Client: The target is the Bc2l-C N-terminal domain-containing protein from Pseudomonadota: MATVFASIDPHALPLQTSSQNYVDIPGLALNISEFSNSPGLTALITLNVPAPYASGNNFPGGNFIITTNLGEQLAFGVFTYSNKSPEAYGRMPLTLIAGYSLASNVSIIKAQWSNIRGSTVHIDSYAAISAVIQNGNLV

The starting minibinder is: SLKEQLMFAQDILLNMIKTSKNVKNKEELQNELDKDFDELMDDEDLTEEDIMKFVEKWLAIILQ

A model of the two together, with the target as the first chain:
């Protein structure tokens, strides 16, 4: 059993994006190349973004995914505010969990984010991605 | 509420556009979807049928 872990560099904060396309969240990538092409191994992946928020004037929100360097989407999460133009932006904790078979030639597992409805998505505090690599049979 | 259901439906449709391998003009389609959403959100008489028709329209566009 092995563990890989990455978190946002505090000196890189704050982070934001207004991209309509999924883009990498800086610092939230795992190098798993030593485990690629490993039939019988499974990665249990956790993305934790404890305090994101989104700003905007059309029901703002943000998308988050766990993906690979091959473009495979492993998990998806979204938050939105129910007010069109929120006067205050509450923090919207988000955790995504995914399982992934390491039988493929994947070398990177990473988090990406994107906006919705013209919003800007923000991370101004700690966030992390991790994977536990273990023996696993798909039953 | 119907407005919360519409917002969730749009969030799912937006993710389908963002991740589609077949859609060519993703930003343009997302902007068009946003316009349709805005019209429905401003509708005082929003119904479940309106939401279903909105979803059916956009699924047909995305999955072509």

Consultant: The structures and binding effects here, however plausible, are computed predictions rather than measurements.

Client: The first step is N15→H in the binder. Is it predicted to favour or disfavour binding?

Consultant: It favours binding in the prediction. On the binder's first helix, N15 hydrogen-bonds to target Y22 and rests against target F76. Histidine keeps both interactions and also lies against Y22, so a polar ring probably suits this aromatic patch. H15 enters the working design.

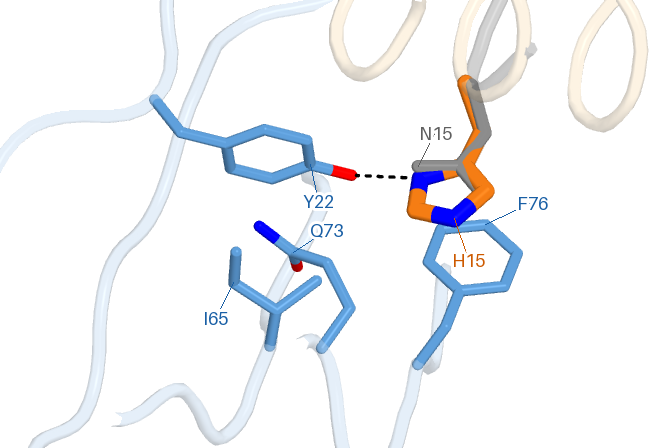
N15→H beside target Y22, I65, Q73 and F76, with the old side chain gray, the new one orange and target residues blue. Each close-up shows one of several predicted models, with close polar atoms joined by dashes; the text counts only contacts that most of the models share.

Client: Is the binder expected to bind better with F37→K?

Consultant: No, worse. F37, on the second helix, nestles against target F59 and R117. Lysine trades that packing for a hydrogen bond to target N58 and brings a positive charge near R117, while neighbouring contacts rearrange. Lost packing and repulsion may both contribute, and F37 stays.

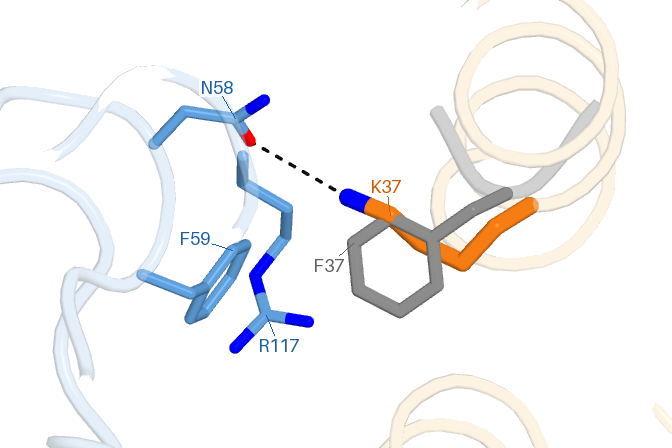
F37→K with target N58, F59 and R117.

Client: What is the expected affinity change for L14→I?

Consultant: A decrease. L14, in the first helix, sits against target I116, whereas isoleucine only grazes I116 and N63. Branching closer to the backbone seems to shorten its useful reach, so leucine remains.

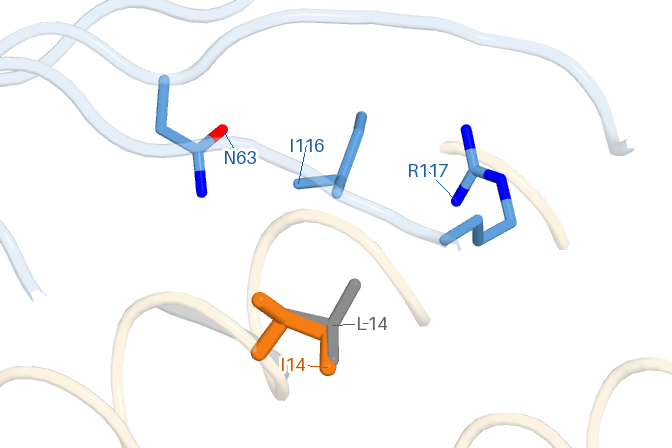
L14→I with target N63, I116 and R117.

Client: What does Q10→E do to predicted binding?

Consultant: Nothing notable; it holds steady. Q10 extends from the first helix to lie along target R117 and hydrogen-bond to it. Glutamate makes a salt bridge instead, perhaps adding little because binder D11 already pairs with that arginine. The replacement is not kept.

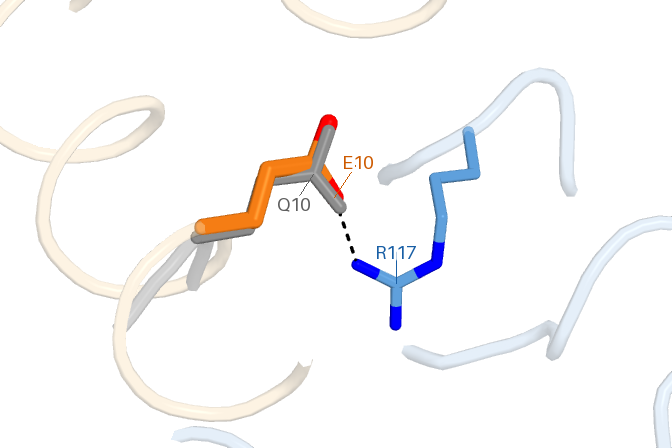
Q10→E with target R117.

Client: In modelled binding, is E4→D an improvement or a regression over the working design?

Consultant: Neither; it performs on par. E4, near the start of the first helix, only brushes target S82, and the shorter aspartate has no lasting contact. There seems little to lose here, and E4 stays.

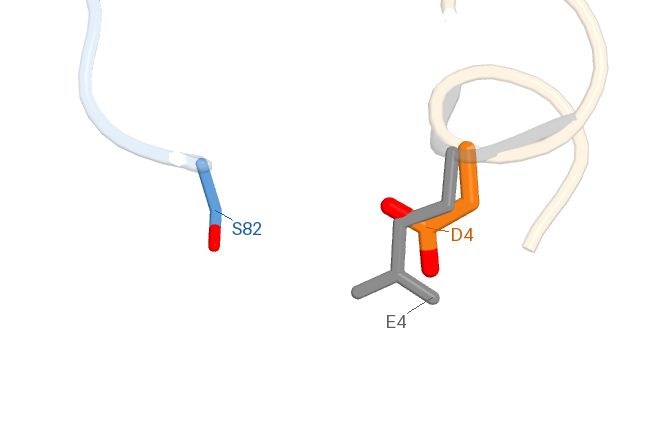
E4→D with target S82.

Client: Does I12→W favour or disfavour binding in the prediction?

Consultant: It does neither. I12, on the first helix, just reaches target F76, and tryptophan meets that ring more fully. The added contact brings no predicted benefit, so the working design keeps isoleucine.

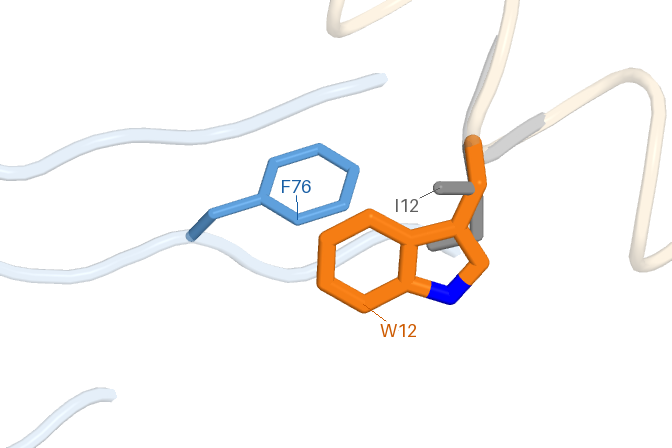
I12→W with target F76.

Client: Is binding predicted to be better with F37→Y?

Consultant: No, far worse. Tyrosine lies against target F59 and R117 just as phenylalanine does, so the contacts don't explain the drop. Its hydroxyl might be awkward to accommodate, but that is conjecture. F37 is retained.

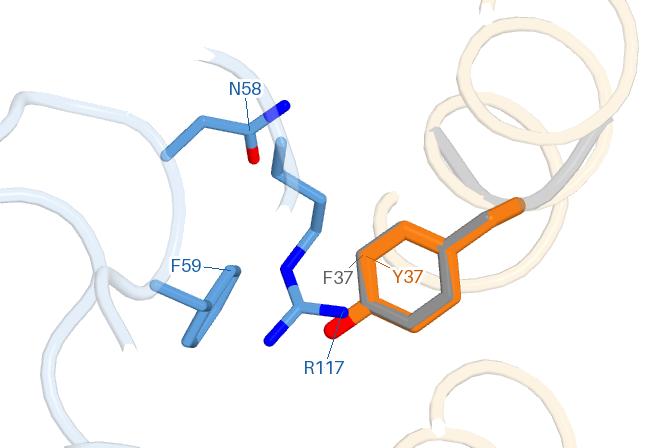
F37→Y with target N58, F59 and R117.

Client: What affinity change is expected for M7→I/Q10→S/D45→N?

Consultant: An increase. In the first helix, I7 keeps methionine's contact with target F59 and adds target T80. S10 still hydrogen-bonds to target R117, without glutamine's packing. Loop position 45 has no persistent contact in either form. Elsewhere, binder D11 gains a hydrogen bond to T80, and binder L14 loses its contact with target I116. A closer fit around T80 may help, but no single replacement can take the credit. All three join the working design.

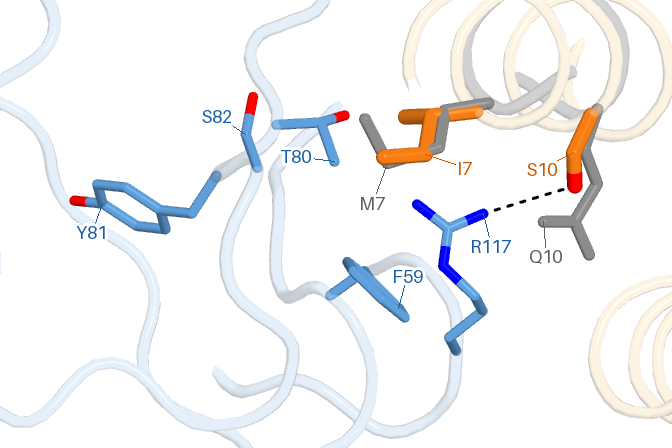
M7→I/Q10→S with target F59, T80, Y81, S82 and R117.

Client: What does I12→M do to modelled binding?

Consultant: It holds steady. In the updated working design, I12 rests against target F76, and the more flexible methionine does the same. One nonpolar contact apparently substitutes for another, and I12 stays.

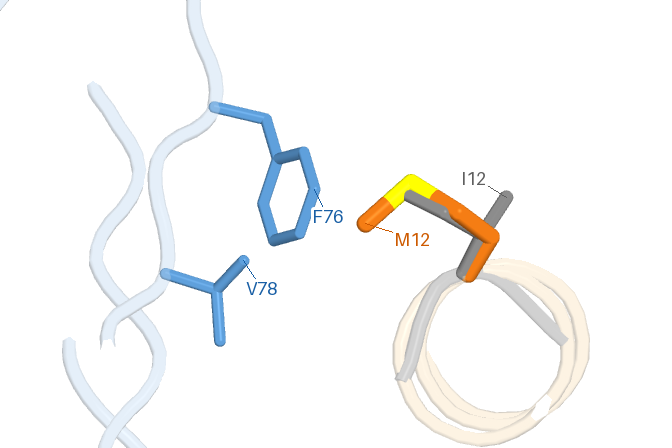
I12→M with target F76 and V78.

Client: Against this working design, is F37→K a predicted improvement or regression?

Consultant: A large regression. Lysine again gives up the ring's packing with target F59 and R117, hydrogen-bonds to target N58 and puts like charges close together. Binder K18 also loses its hydrogen bond to target S114. The new polar contact seems poor compensation, so F37 remains.

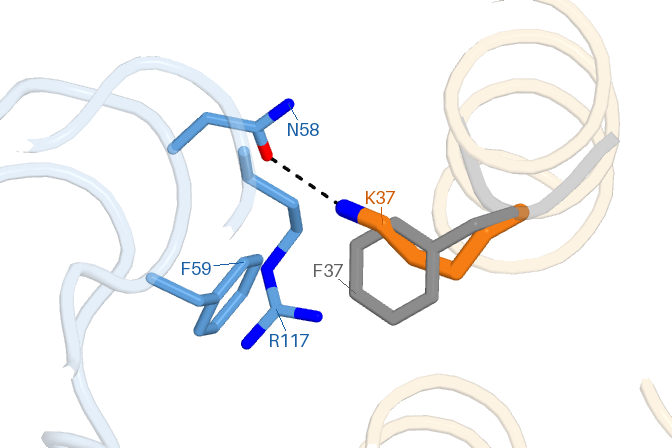
F37→K with target N58, F59 and R117.

Client: Is I12→W/K18→Q/D34→E predicted to favour or disfavour binding?

Consultant: It strongly disfavours binding. K18, on the first helix, hydrogen-bonds to target S114 and the backbones of target Q20 and N115, while lying against Y22 and S114. Glutamine keeps only the Q20 and Y22 interactions. W12 loses touch with target F76. On the second helix, E34 preserves aspartate's contact with target R117 and adds a hydrogen bond to its backbone. Binder T19 shifts from target Y22 to Q73, and binder E27 leaves target Q20 and N21.

Losing lysine's network is a plausible cause, especially as I12→W was neutral in an earlier design, but this step cannot separate the effects. None is carried forward.

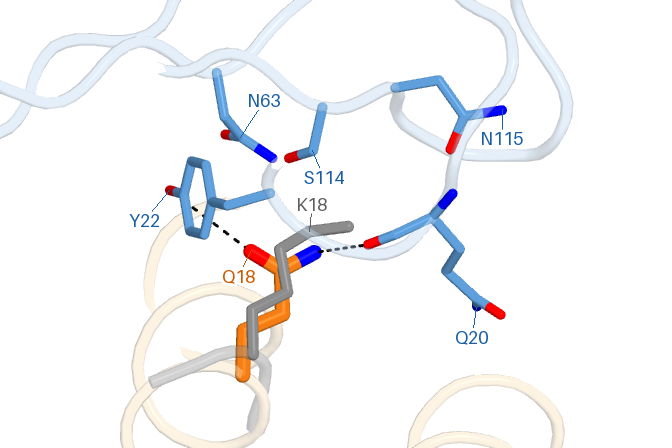
K18→Q with target Q20, Y22, N63, S114 and N115.

Client: Should we expect better binding with E27→I?

Consultant: No, about the same. E27, on the second helix, leans against target Q20 and hydrogen-bonds to target N21. Isoleucine keeps only the Q20 contact, which suggests the hydrogen bond is dispensable. E27 stays.

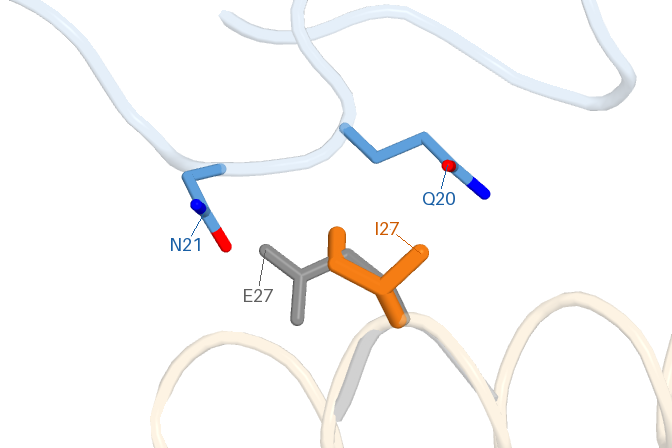
E27→I with target Q20 and N21.

Client: What is the expected affinity change for T19→V?

Consultant: None to speak of. T19, late in the first helix, sits against target Y22, as does the similarly shaped valine. Threonine's hydroxyl appears unimportant to that contact. The replacement is set aside.

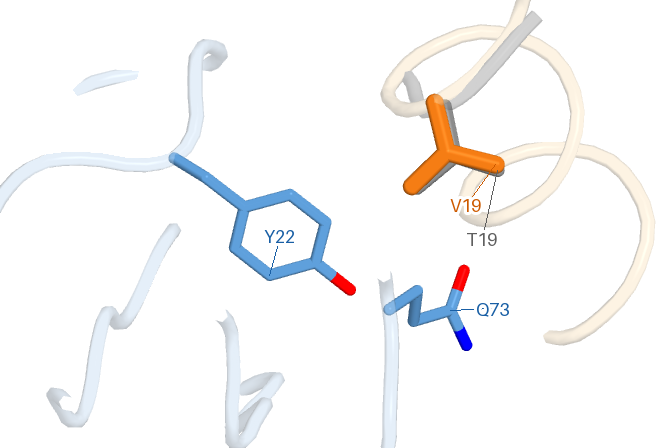
T19→V with target Y22 and Q73.

Client: What does H15→I/D34→W/D42→E do to predicted binding?

Consultant: It weakens it greatly, and the binder can no longer be placed reliably, so new contacts are unknown. In the working design, H15 hydrogen-bonds to target Y22 and Q73 and lies against Y22 and F76. D34 contacts target R117, while D42, also on the second helix, has no regular partner. Removing histidine's polar ring or adding a bulky tryptophan could each be responsible. None of these is kept.

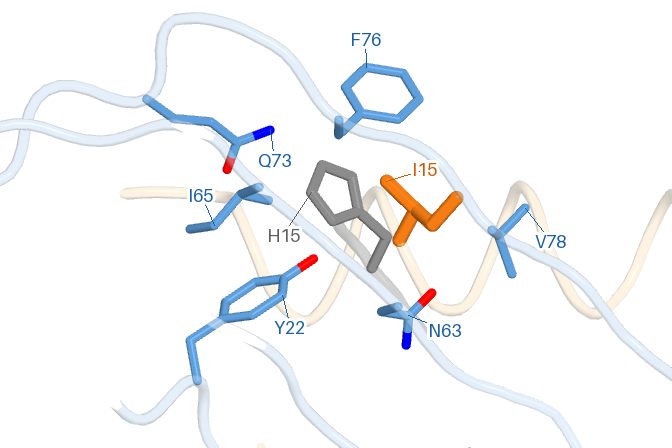
H15→I with target Y22, N63, I65, Q73, F76 and V78.

Client: Is I12→L an improvement or a regression in computed binding?

Consultant: Neither; it is on par. Leucine only skims target F76, where isoleucine makes fuller contact, and binder K18 loses its hydrogen bond to target S114. Taken with methionine and tryptophan, this suggests position 12 tolerates varied nonpolar shapes. I12 remains.

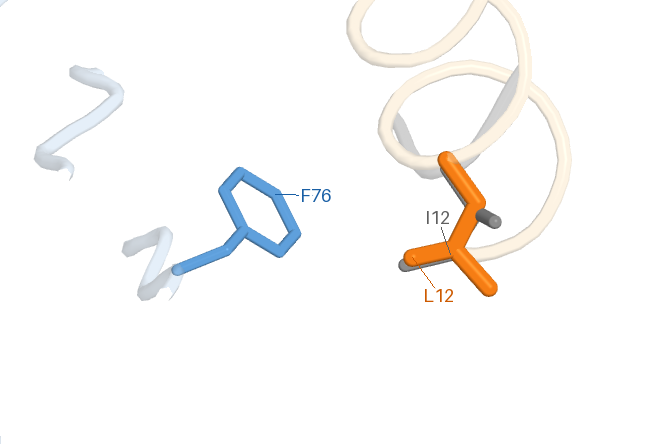
I12→L with target F76.

Client: Does the prediction have T19→I favouring or disfavouring binding?

Consultant: Neither. Isoleucine preserves threonine's contact with target Y22 and also reaches target Q73. As with valine, extra nonpolar surface here seems to earn nothing, and T19 stays.

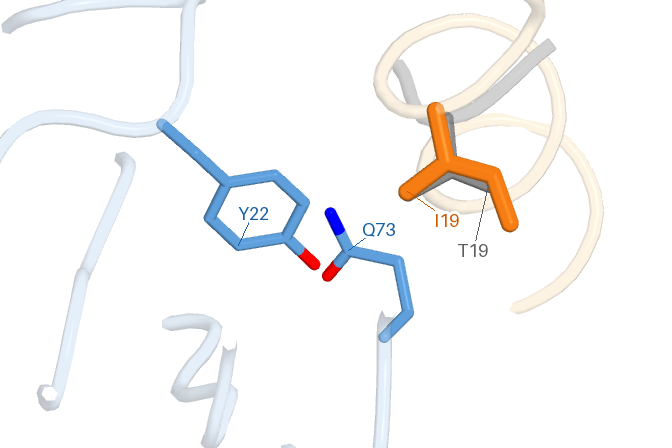
T19→I with target Y22 and Q73.

Client: Is the present working design predicted to bind better with F37→Y?

Consultant: No, worse. The ring still meets target F59 and R117, though binder K18's hydrogen bond to target S114 disappears. That bond also went with the neutral I12→L, so the contacts again leave the decline unexplained. Phenylalanine stays.

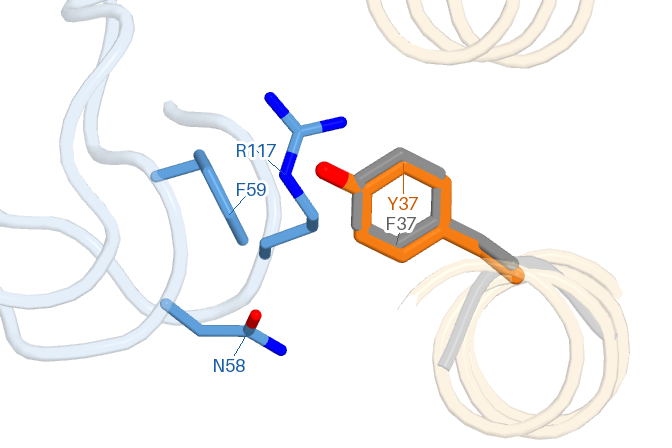
F37→Y with target N58, F59 and R117.

Client: What affinity change is expected for F37→R?

Consultant: A large decrease. Arginine keeps contact with target R117 and hydrogen-bonds to target N58, but loses F59 and places positive charge beside R117. Binder S10 and E27 also lose their hydrogen bonds to target R117 and N21, respectively. Repulsion cannot account for tyrosine's results, so the broader inference is that this site prefers a wholly nonpolar side chain. F37 is kept.

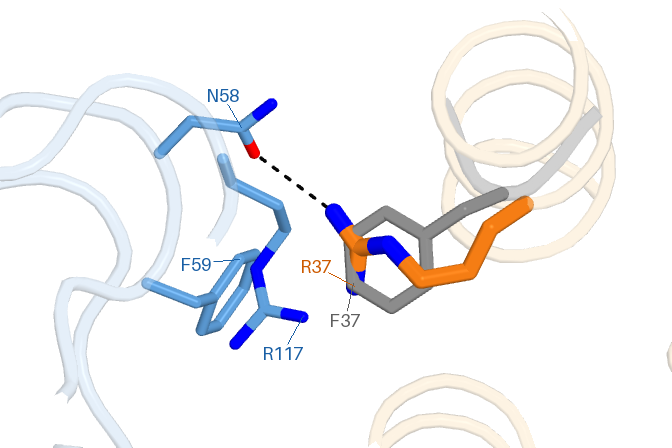
F37→R with target N58, F59 and R117.

Client: What does H15→I alone do to predicted binding?

Consultant: It weakens it sharply, leaving no trustworthy arrangement of the complex. Isoleucine cannot reproduce histidine's hydrogen bonds to target Y22 and Q73, or offer a ring to Y22 and F76. Since asparagine also supported an interface, hydrogen bonding probably matters here. This replacement alone could account for the decline with H15→I/D34→W/D42→E, though it doesn't clear the other two. H15 stays.

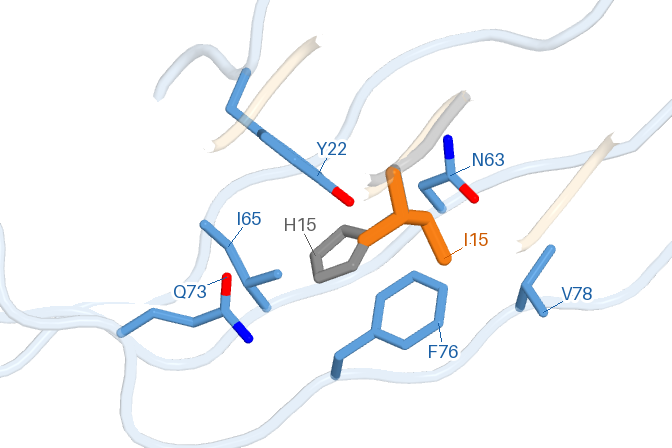
H15→I, with the variant laid onto the earlier design's pose, beside target Y22, N63, I65, Q73, F76 and V78.

Client: Which design comes out best overall?

Consultant: The one carrying M7→I/Q10→S/N15→H/D45→N. It is predicted to bind far better than the start, with a confidently modelled interface. Its sequence is: SLKEQLIFASDILLHMIKTSKNVKNKEELQNELDKDFDELMDDENLTEEDIMKFVEKWLAIILQ

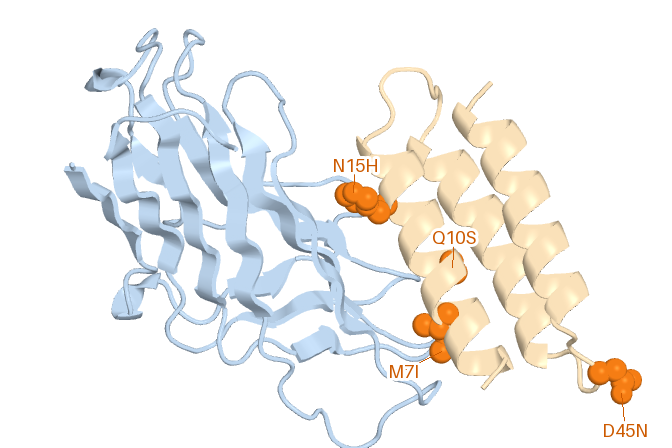
The whole final complex, with the target pale blue, the binder pale orange and side chains that differ from the start as orange spheres.

Client: What does this target want from a binder?

Consultant: The predictions favour a hydrogen-bonding ring, histidine, at binder position 15, facing target Y22, Q73 and F76, and phenylalanine at 37, against target F59 and R117. They also favour keeping lysine at 18 to reach target Q20, S114 and N115, though it was only replaced in combination.

Around target F59, T80 and R117, the favoured arrangement has nonpolar I7, small polar S10 and acidic D11, which salt-bridges to R117. I7 and S10 are supported only as a group with N45. Binder N31, D38 and M41 contact target Q20, N58 and F59, respectively, but were never varied, nor was D11. Positions 4, 12, 19 and 27 tolerate the single replacements tried, without predicted gain.

The predictions argue against isoleucine at 14 or 15, and against positive charge or even tyrosine's added hydroxyl at 37.